# Minibinder design against a Rheinheimera NTP-binding protein

The target was an NTP-binding protein from an unclassified Rheinheimera, possibly a single domain of it.

Target sequence: MLEIKQQGATVEFSGELNCNTVVKHWPFKLLDTLPKQAEFNLGKLRHVDTAGLAWLLQQLAQANKKGIVLRFTQMPTQLRNLAAVSDVLPLLPTD

Starting binder: MSEEERRELERRRDRLARRILALFARFARRRGDTAEVLEYAGEAAFAIALPPGPPSEEVVEVVRELYRRLVRPEDDTEEDRREFEEILRELLQ

Here is the predicted structure of the unmutated complex.
């Protein structure tokens, strides 16, 4: 199960971000309502697979096109490890 | 398709998606320009990692087009092309 909650400029993700849960959020219309400085808080994600990571990368690309400076905060260790083994961790907008 | 076969396909696609991300990330590091690479890398990995819907040949076609649009002559090495073709070959298995 995946839950996504927006509070102002912060979007909080919790649960599972994977090939089975991301489909309902394609396209991710919430990006259209974000301010020019926004944050994805990932701290309550329990598990992310490669589809979930790819989905996050696409949100970064879409945010860039919309002129939104998007940051990822509270990235859990499991997601950091996945990003590291995929060689994309240095590309992510973390603190 | 059996449940076991579906899980095995998902695991293979997850692994191949990780390899495509790593391959495209090498292009970002060589160029110092991450925006274009993030867009194409995410799209390619997403196409590979989603649950089976269209045939694998259709996924391969999408990923080849993304690679073609991304790769520049100065970045195109034999090692990277070999890895790319191996990813596609395994995707069709």
């Amino acid at each position: 199960m995946l839950e996504i909650k927006q509070q102002g400029a912060t979007v909080e993700f919790s649960g599972e971000l994977n090939c089975n849960t991301v489909v309902k959020h394609w396209p991710f219309k919430l990006l259209d309502t974000l301010p020019k400085q926004a944050e994805f808080n990932l701290g309550k994600l329990r598990h992310v697979d490669t589809a979930g990571l790819a989905w996050l990368l696409q949100q970064l690309a879409q945010a860039n096109k919309k002129g939104i400076v998007l940051r990822f905060t509270q990235m859990p260790t499991q997601l950091r490890n996945l990003a590291a083994v995929s060689d994309v961790l240095p590309l992510l907008p973390t603190d | 398709m059996s449940e076991e076969e579906r899980r095995e396909l998902e695991r293979r696609r997850d692994r191949l998606a990780r390899r495509i991300l790593a391959l495209f990330a090498r292009f970002a590091r060589r160029r110092g320009d991450t925006a274009e690479v993030l867009e194409y890398a995410g799209e390619a990995a997403f196409a590979i990692a989603l649950p089976p819907g269209p045939p694998s040949e259709e996924v391969v076609e999408v990923v080849r087009e993304l690679y073609r649009r991304l790769v520049r002559p100065e970045d195109d090495t034999e090692e990277d092309r070999r890895e790319f073709e191996e990813i596609l070959r395994e995707l069709l298995q």

All structures and binding effects described here were computed, not measured.

## Round 1: p.Asp14Thr + p.Phe46Trp + p.Pro51Ala

Binder Asp14, in helix 1, hydrogen-bonded to target Thr50. Phe46, in helix 2, lay against target Val22, Ala54, Trp55 and Gln58, and loop residue Pro51 against target Cys19. With these mutations applied, predicted binding was greatly reduced, and they were dropped. Thr14 lost the hydrogen bonds, Trp46 lost target Ala54, and Ala51 made no lasting contact. Any of these could have contributed.

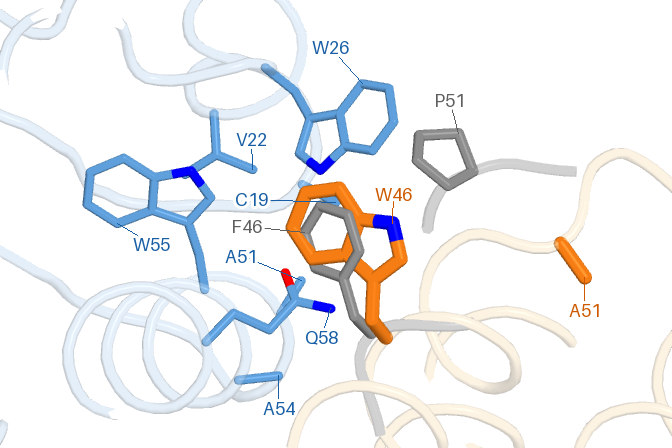
The p.Phe46Trp + p.Pro51Ala sites with target Cys19, Val22, Ala54, Trp55 and Gln58 (old side chains gray, new ones orange, target residues blue). The close-ups each come from a single predicted structure, whose polar contacts are dashed; the discussion ignores those that don't recur across predictions.

## Round 2: p.Asp76Glu

Binder Asp76 sat in a loop with no stable target contact. The mutation likely left complex formation unaffected and was not kept. Glu76 preserved the charge and also stayed off the interface.

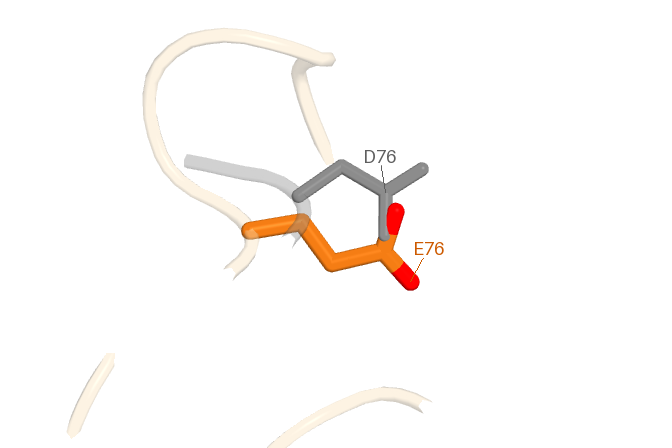
The p.Asp76Glu site, with no target residue near enough to draw.

## Round 3: p.Ala49Gly

Binder Ala49, in helix 2, rested on target Ala51. Of the parent sequence and the variant, the better predicted binder was the parent, which stayed. Gly49 only grazed target Cys19 and Ala51. Removing the methyl group probably cost a snug nonpolar contact and may have loosened the helix.

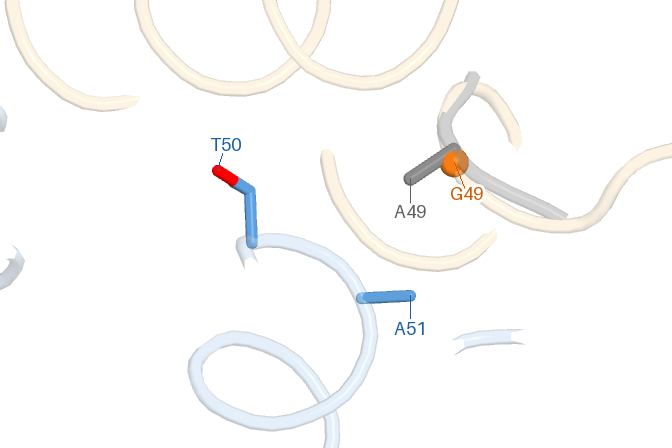
The p.Ala49Gly site with target Thr50 and Ala51.

## Round 4: p.Ala25Val + p.Phe46Met + p.Ala49Tyr

Binder Ala25 touched target Asp87, Phe46 covered the patch around target Trp55, and Ala49 met target Ala51. The set was a heavy loser for predicted binding and was discarded. Val25 and Tyr49 reached additional target residues, but Met46 touched only target Val22 and Trp26. Binder Ala22 also lost its backbone hydrogen bond to target Ser86, suggesting that added bulk had displaced helix 1.

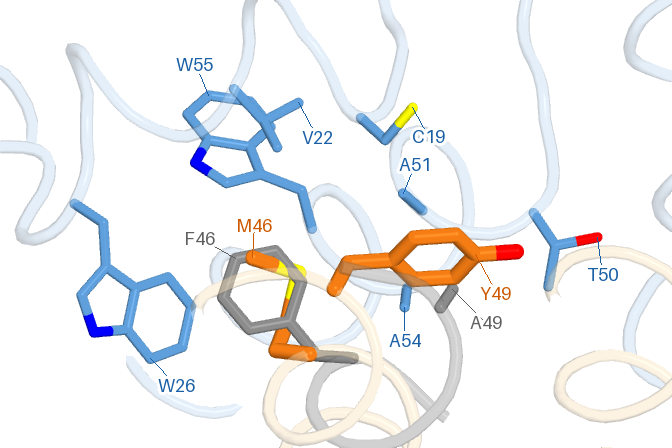
The p.Phe46Met + p.Ala49Tyr sites with target Cys19, Val22, Trp26, Ala51 and Trp55.

## Round 5: p.Arg18Glu + p.Ala28Val + p.Pro51Ala

Binder Arg18 leaned on target Thr50 and Leu82, Ala28 on target Leu91, and Pro51 on target Cys19. Introduced into the parent sequence, the mutations produced a large loss in computed binding and were rejected. Val28 still met target Leu91, but Glu18 only brushed the surface and Ala51 lost target Cys19. Arginine's long side chain may have supplied packing that glutamate could not.

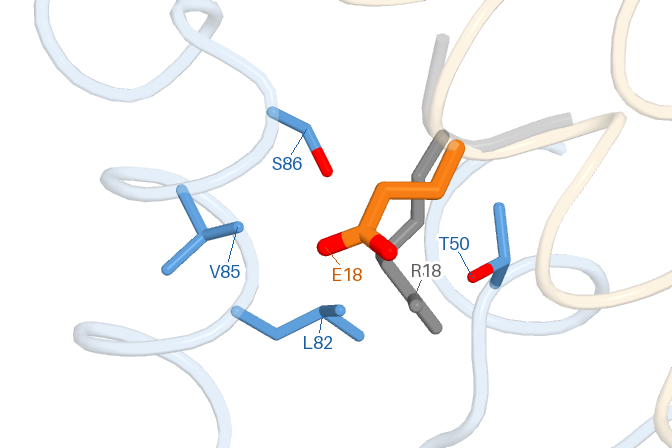
The p.Arg18Glu site with target Thr50, Leu82, Val85 and Ser86.

## Round 6: p.Glu10Asp + p.Ala28Gln + p.Glu39Asp

Binder Glu10 skimmed target Cys19 and Asn20, and Ala28 touched target Leu91. Glu39 lay on target Ala61 and formed a salt bridge with target Lys65. Against the parent sequence, the set was predicted to leave a poorer binder and was set aside. Gln28 kept its contact, while Asp10 lost touch. Asp39 retained the salt bridge but left target Ala61, so shorter reach may have mattered.

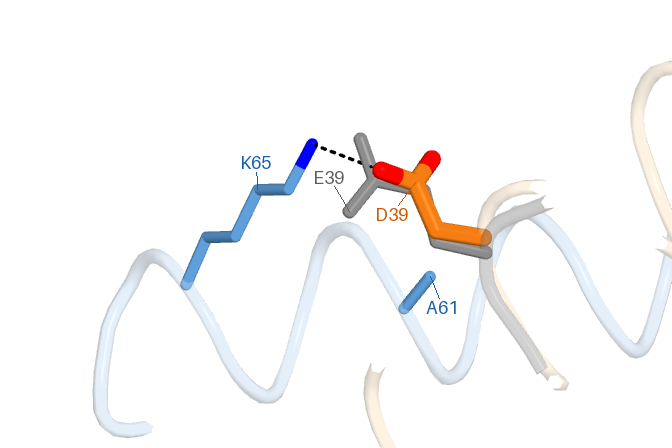
The p.Glu39Asp site with target Ala61 and Lys65.

## Round 7: p.Glu39Ile + p.Phe46Gln + p.Ala49Glu

Binder Glu39 paired with target Lys65, Phe46 packed around target Trp55, and Ala49 touched target Ala51. With these mutations, binding was presumably much reduced, and the parent sequence stayed. Ile39 could form no salt bridge, Gln46 traded aromatic packing for a hydrogen bond to target Gln58, and Glu49 brought negative charge near target Asp49. Each was a plausible cost.

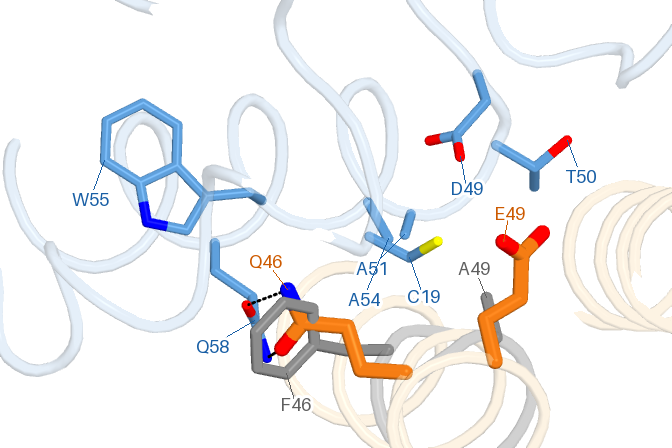
The p.Phe46Gln + p.Ala49Glu sites with target Asp49, Ala51, Trp55 and Gln58.

## Round 8: p.Arg6Gln

Binder Arg6, early in helix 1, had no persistent target contact. The mutation likely made no difference to complex formation and was not adopted. Gln6 made no steady contact either, so the charge here seemed dispensable.

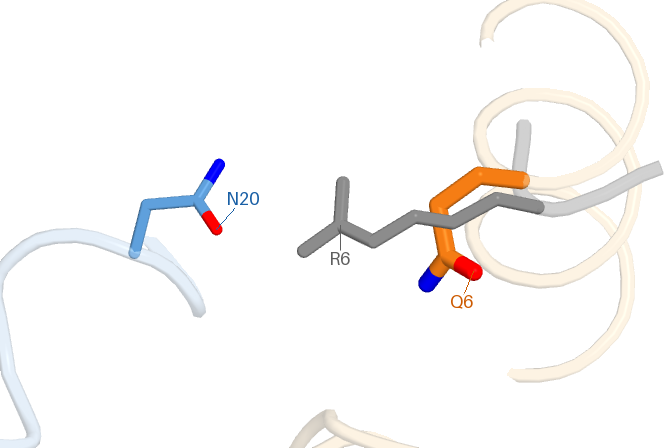
The p.Arg6Gln site with target Asn20.

## Round 9: p.Leu38Met

Binder Leu38, in helix 2, touched target Leu91. Neither the variant nor the parent sequence was clearly the better predicted binder, so the parent remained. Met38 reached target Leu57 and Val88 as well as Leu91. The cost of ordering flexible methionine may have offset the wider contact.

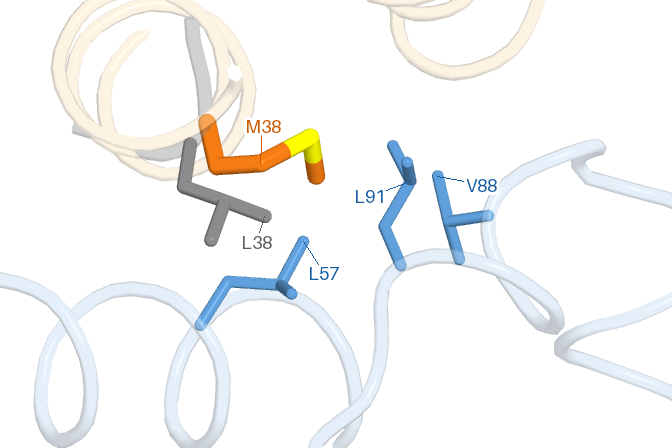
The p.Leu38Met site with target Leu57, Val88 and Leu91.

## Round 10: p.Asp14Asn + p.Glu39Arg + p.Pro51Ile

Binder Asp14 hydrogen-bonded to target Thr50 near the like-charged target Asp49. Glu39 paired with target Lys65, and Pro51 met target Cys19. The set was a substantial loser for modelled binding and was dropped. Asn14 kept the hydrogen bonds and removed the repulsion, but no longer packed against target Thr50. Arg39 lost the salt bridge and Ile51 lost target Cys19, which probably outweighed any electrostatic relief.

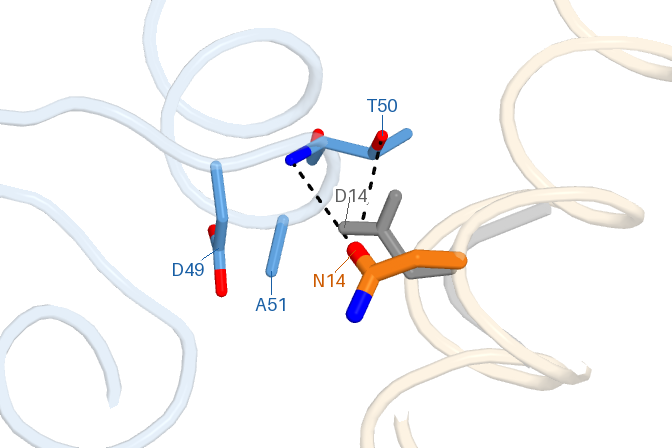
The p.Asp14Asn site with target Asp49, Thr50 and Ala51.

## Round 11: p.Leu38Ile

Binder Leu38 rested against target Leu91. Introduced into the parent sequence, the mutation produced a gain in predicted binding, and the variant became the new parent. Ile38 engaged target Leu57, Leu60 and Leu91. Binder Leu21 gained target Val88, although binder Arg29 lost its hydrogen bond to the backbone of target Asp87. Isoleucine's stiffer, branched shape probably fitted this leucine cluster better than leucine or methionine did.

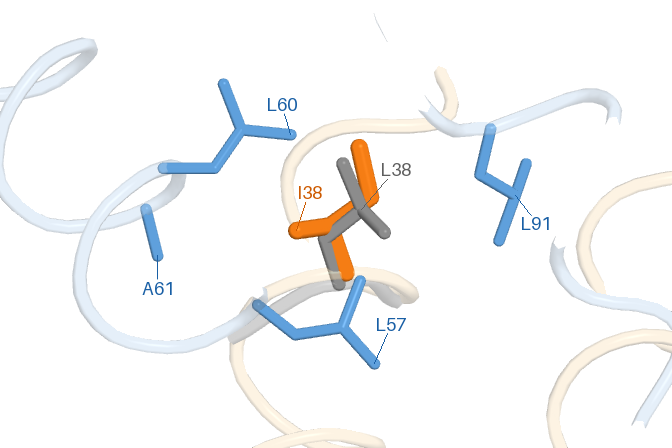
The p.Leu38Ile site with target Leu57, Leu60, Ala61 and Leu91.

## Round 12: p.Ala28Gly

Binder Ala28, in helix 1, now only grazed target Leu91. Against the parent sequence, the mutation was predicted to leave binding about unchanged and was not retained. Gly28 had no lasting contact, suggesting that the methyl group had contributed little.

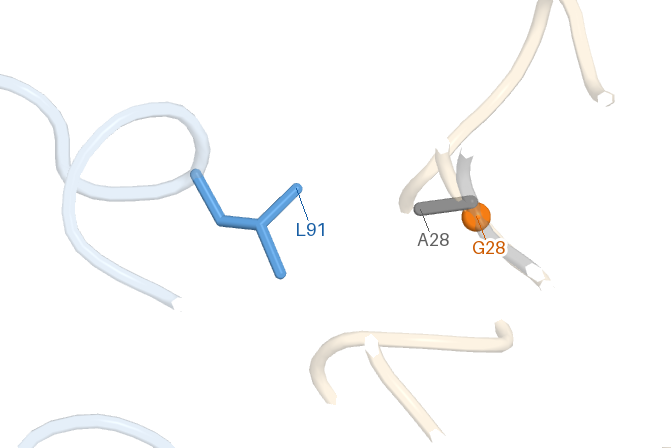
The p.Ala28Gly site with target Leu91.

## Round 13: p.Gly32Ala + p.Ala35Ser + p.Glu61Arg

Binder Gly32 (loop), Ala35 (helix 2) and Glu61 (helix 3) all lacked steady target contacts. With these mutations, binding was presumably enhanced, and all were carried forward. Ser35 lightly touched target Asn64, while Ala32 and Arg61 stayed off the interface. The contacts did not explain the gain, and no single mutation could be credited.

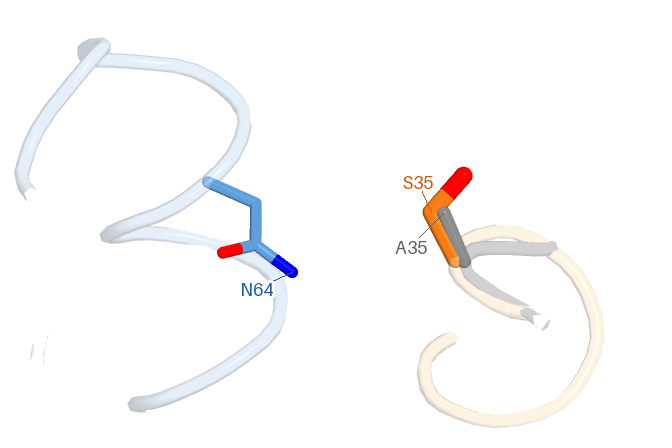
The p.Ala35Ser site with target Asn64.

## Round 14: p.Asp14Ser + p.Ala17Leu + p.Ala22Ile

Binder Asp14 and Ala17 both met target Thr50. Ala22 touched target Asp87 and shared a backbone hydrogen bond with target Ser86. The set likely disfavored complex formation strongly and was rejected. Leu17 still touched target Thr50, but Ser14 lost the bond to its backbone, and Ile22 lost the bond to target Ser86. Binder Arg18 and Leu21 also shed contacts, as though the larger side chains had pushed helix 1 out of place.

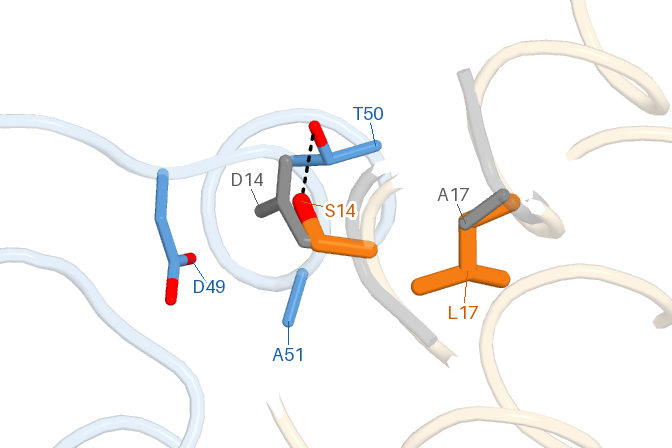
The p.Asp14Ser + p.Ala17Leu sites with target Asp49, Thr50 and Ala51.

## Round 15: p.Ile38Phe + p.Phe46Tyr + p.Ala49Leu

Binder Ile38 sat in the target's leucine cluster, Phe46 on the patch around target Trp55, and Ala49 on target Ala51. Of the parent sequence and the variant, the better predicted binder was the parent, which was kept. Phe38 retained the leucine contacts, but Tyr46 touched only target Trp26. Leu49 extended onto target Thr50, where binder Asp14 lost its packing and its bond to the backbone, possibly through crowding.

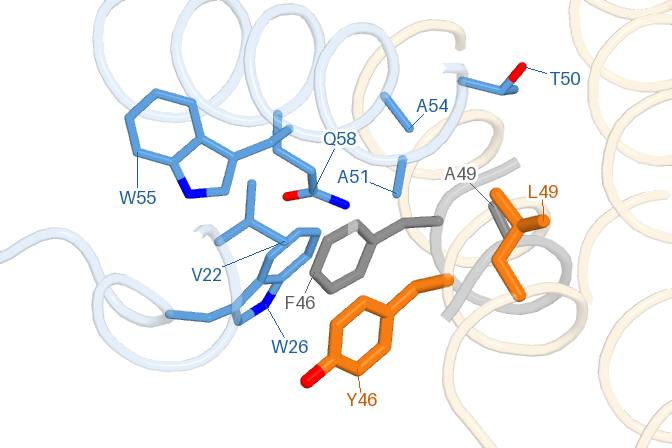
The p.Phe46Tyr + p.Ala49Leu sites with target Trp26, Thr50, Ala51 and Trp55.

## Round 16: p.Glu43Ile

Binder Glu43, in helix 2, brushed target Gln58. The mutation was neutral for predicted binding and was not taken up. Ile43 made the same marginal contact, apparently too peripheral for hydrophobicity to help.

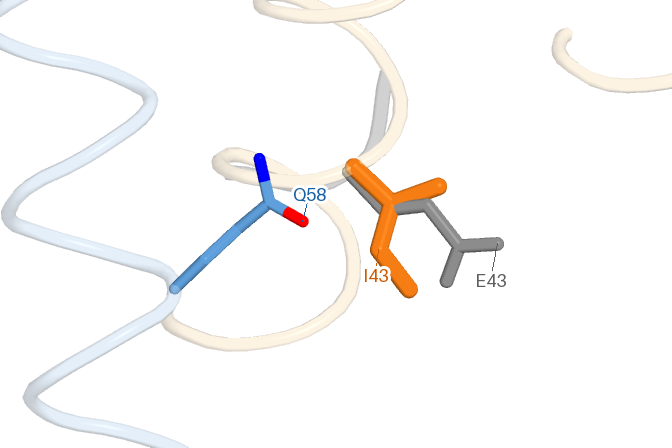
The p.Glu43Ile site with target Gln58.

## Round 17: p.Ala17Gly + p.Thr34Pro + p.Val62Ile

Binder Ala17 touched target Thr50, Thr34 touched target Leu91, and Val62, in helix 3, had no steady contact. Introduced into the parent sequence, the mutations produced no net change in computed binding and were left out. Gly17 and Pro34 barely reached their partners, and Ile62 remained off the interface. Binder Ala49 gained target Thr50, perhaps compensating.

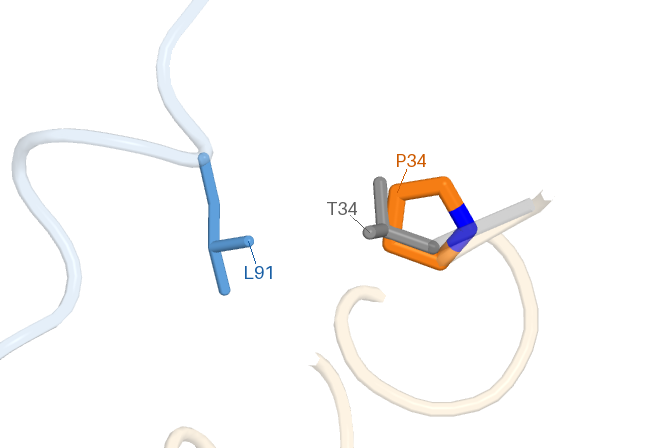
The p.Thr34Pro site with target Leu91.

## Final design

The best design came from round 13 and carried p.Gly32Ala + p.Ala35Ser + p.Leu38Ile + p.Glu61Arg. It was predicted to bind far better than the starting binder, with a confidently modelled interface.

Final binder: MSEEERRELERRRDRLARRILALFARFARRRADTSEVIEYAGEAAFAIALPPGPPSEEVVRVVRELYRRLVRPEDDTEEDRREFEEILRELLQ

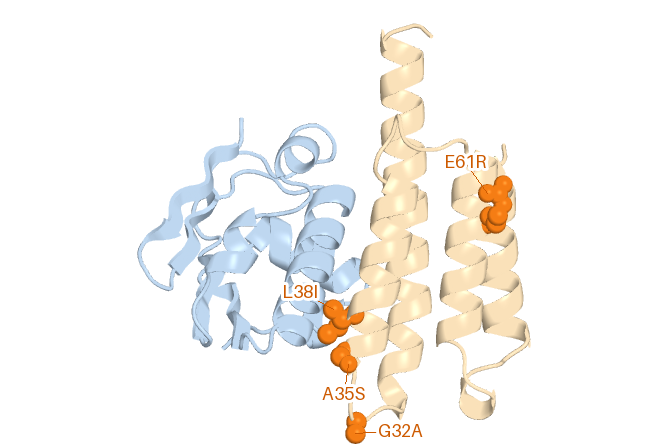
The final complex, with the target pale blue, the binder pale orange and side chains that differ from the start as orange spheres.

## What the target wanted from a binder

The predictions favored a largely nonpolar interface carried by helices 1 and 2. The clearest single-position evidence supported isoleucine at binder position 38, against target Leu57, Leu60 and Leu91, and alanine over glycine at binder position 49, against target Ala51.

Other preferences were less certain because they came from combined mutations. In helix 2, the predictions favored Phe46 on the patch around target Trp55, and Glu39, long and acidic enough to reach target Ala61 and Lys65. In helix 1, they favored Asp14 hydrogen-bonded to target Thr50, Arg18 lying across target Thr50 and Leu82, and small residues at 22 and 25 beside target Ser86 and Asp87. Binder Leu21, never varied, added nonpolar packing on target Leu53 and Val88. The combination of binder Ala32, Ser35 and Arg61 was also favored, for unclear reasons.

The predictions argued against sets that replaced binder Asp14, Glu39, Phe46 or Pro51, or added bulk at binder positions 22, 25 or 49. Touching more of the target was not enough, especially when existing packing and hydrogen bonds were lost.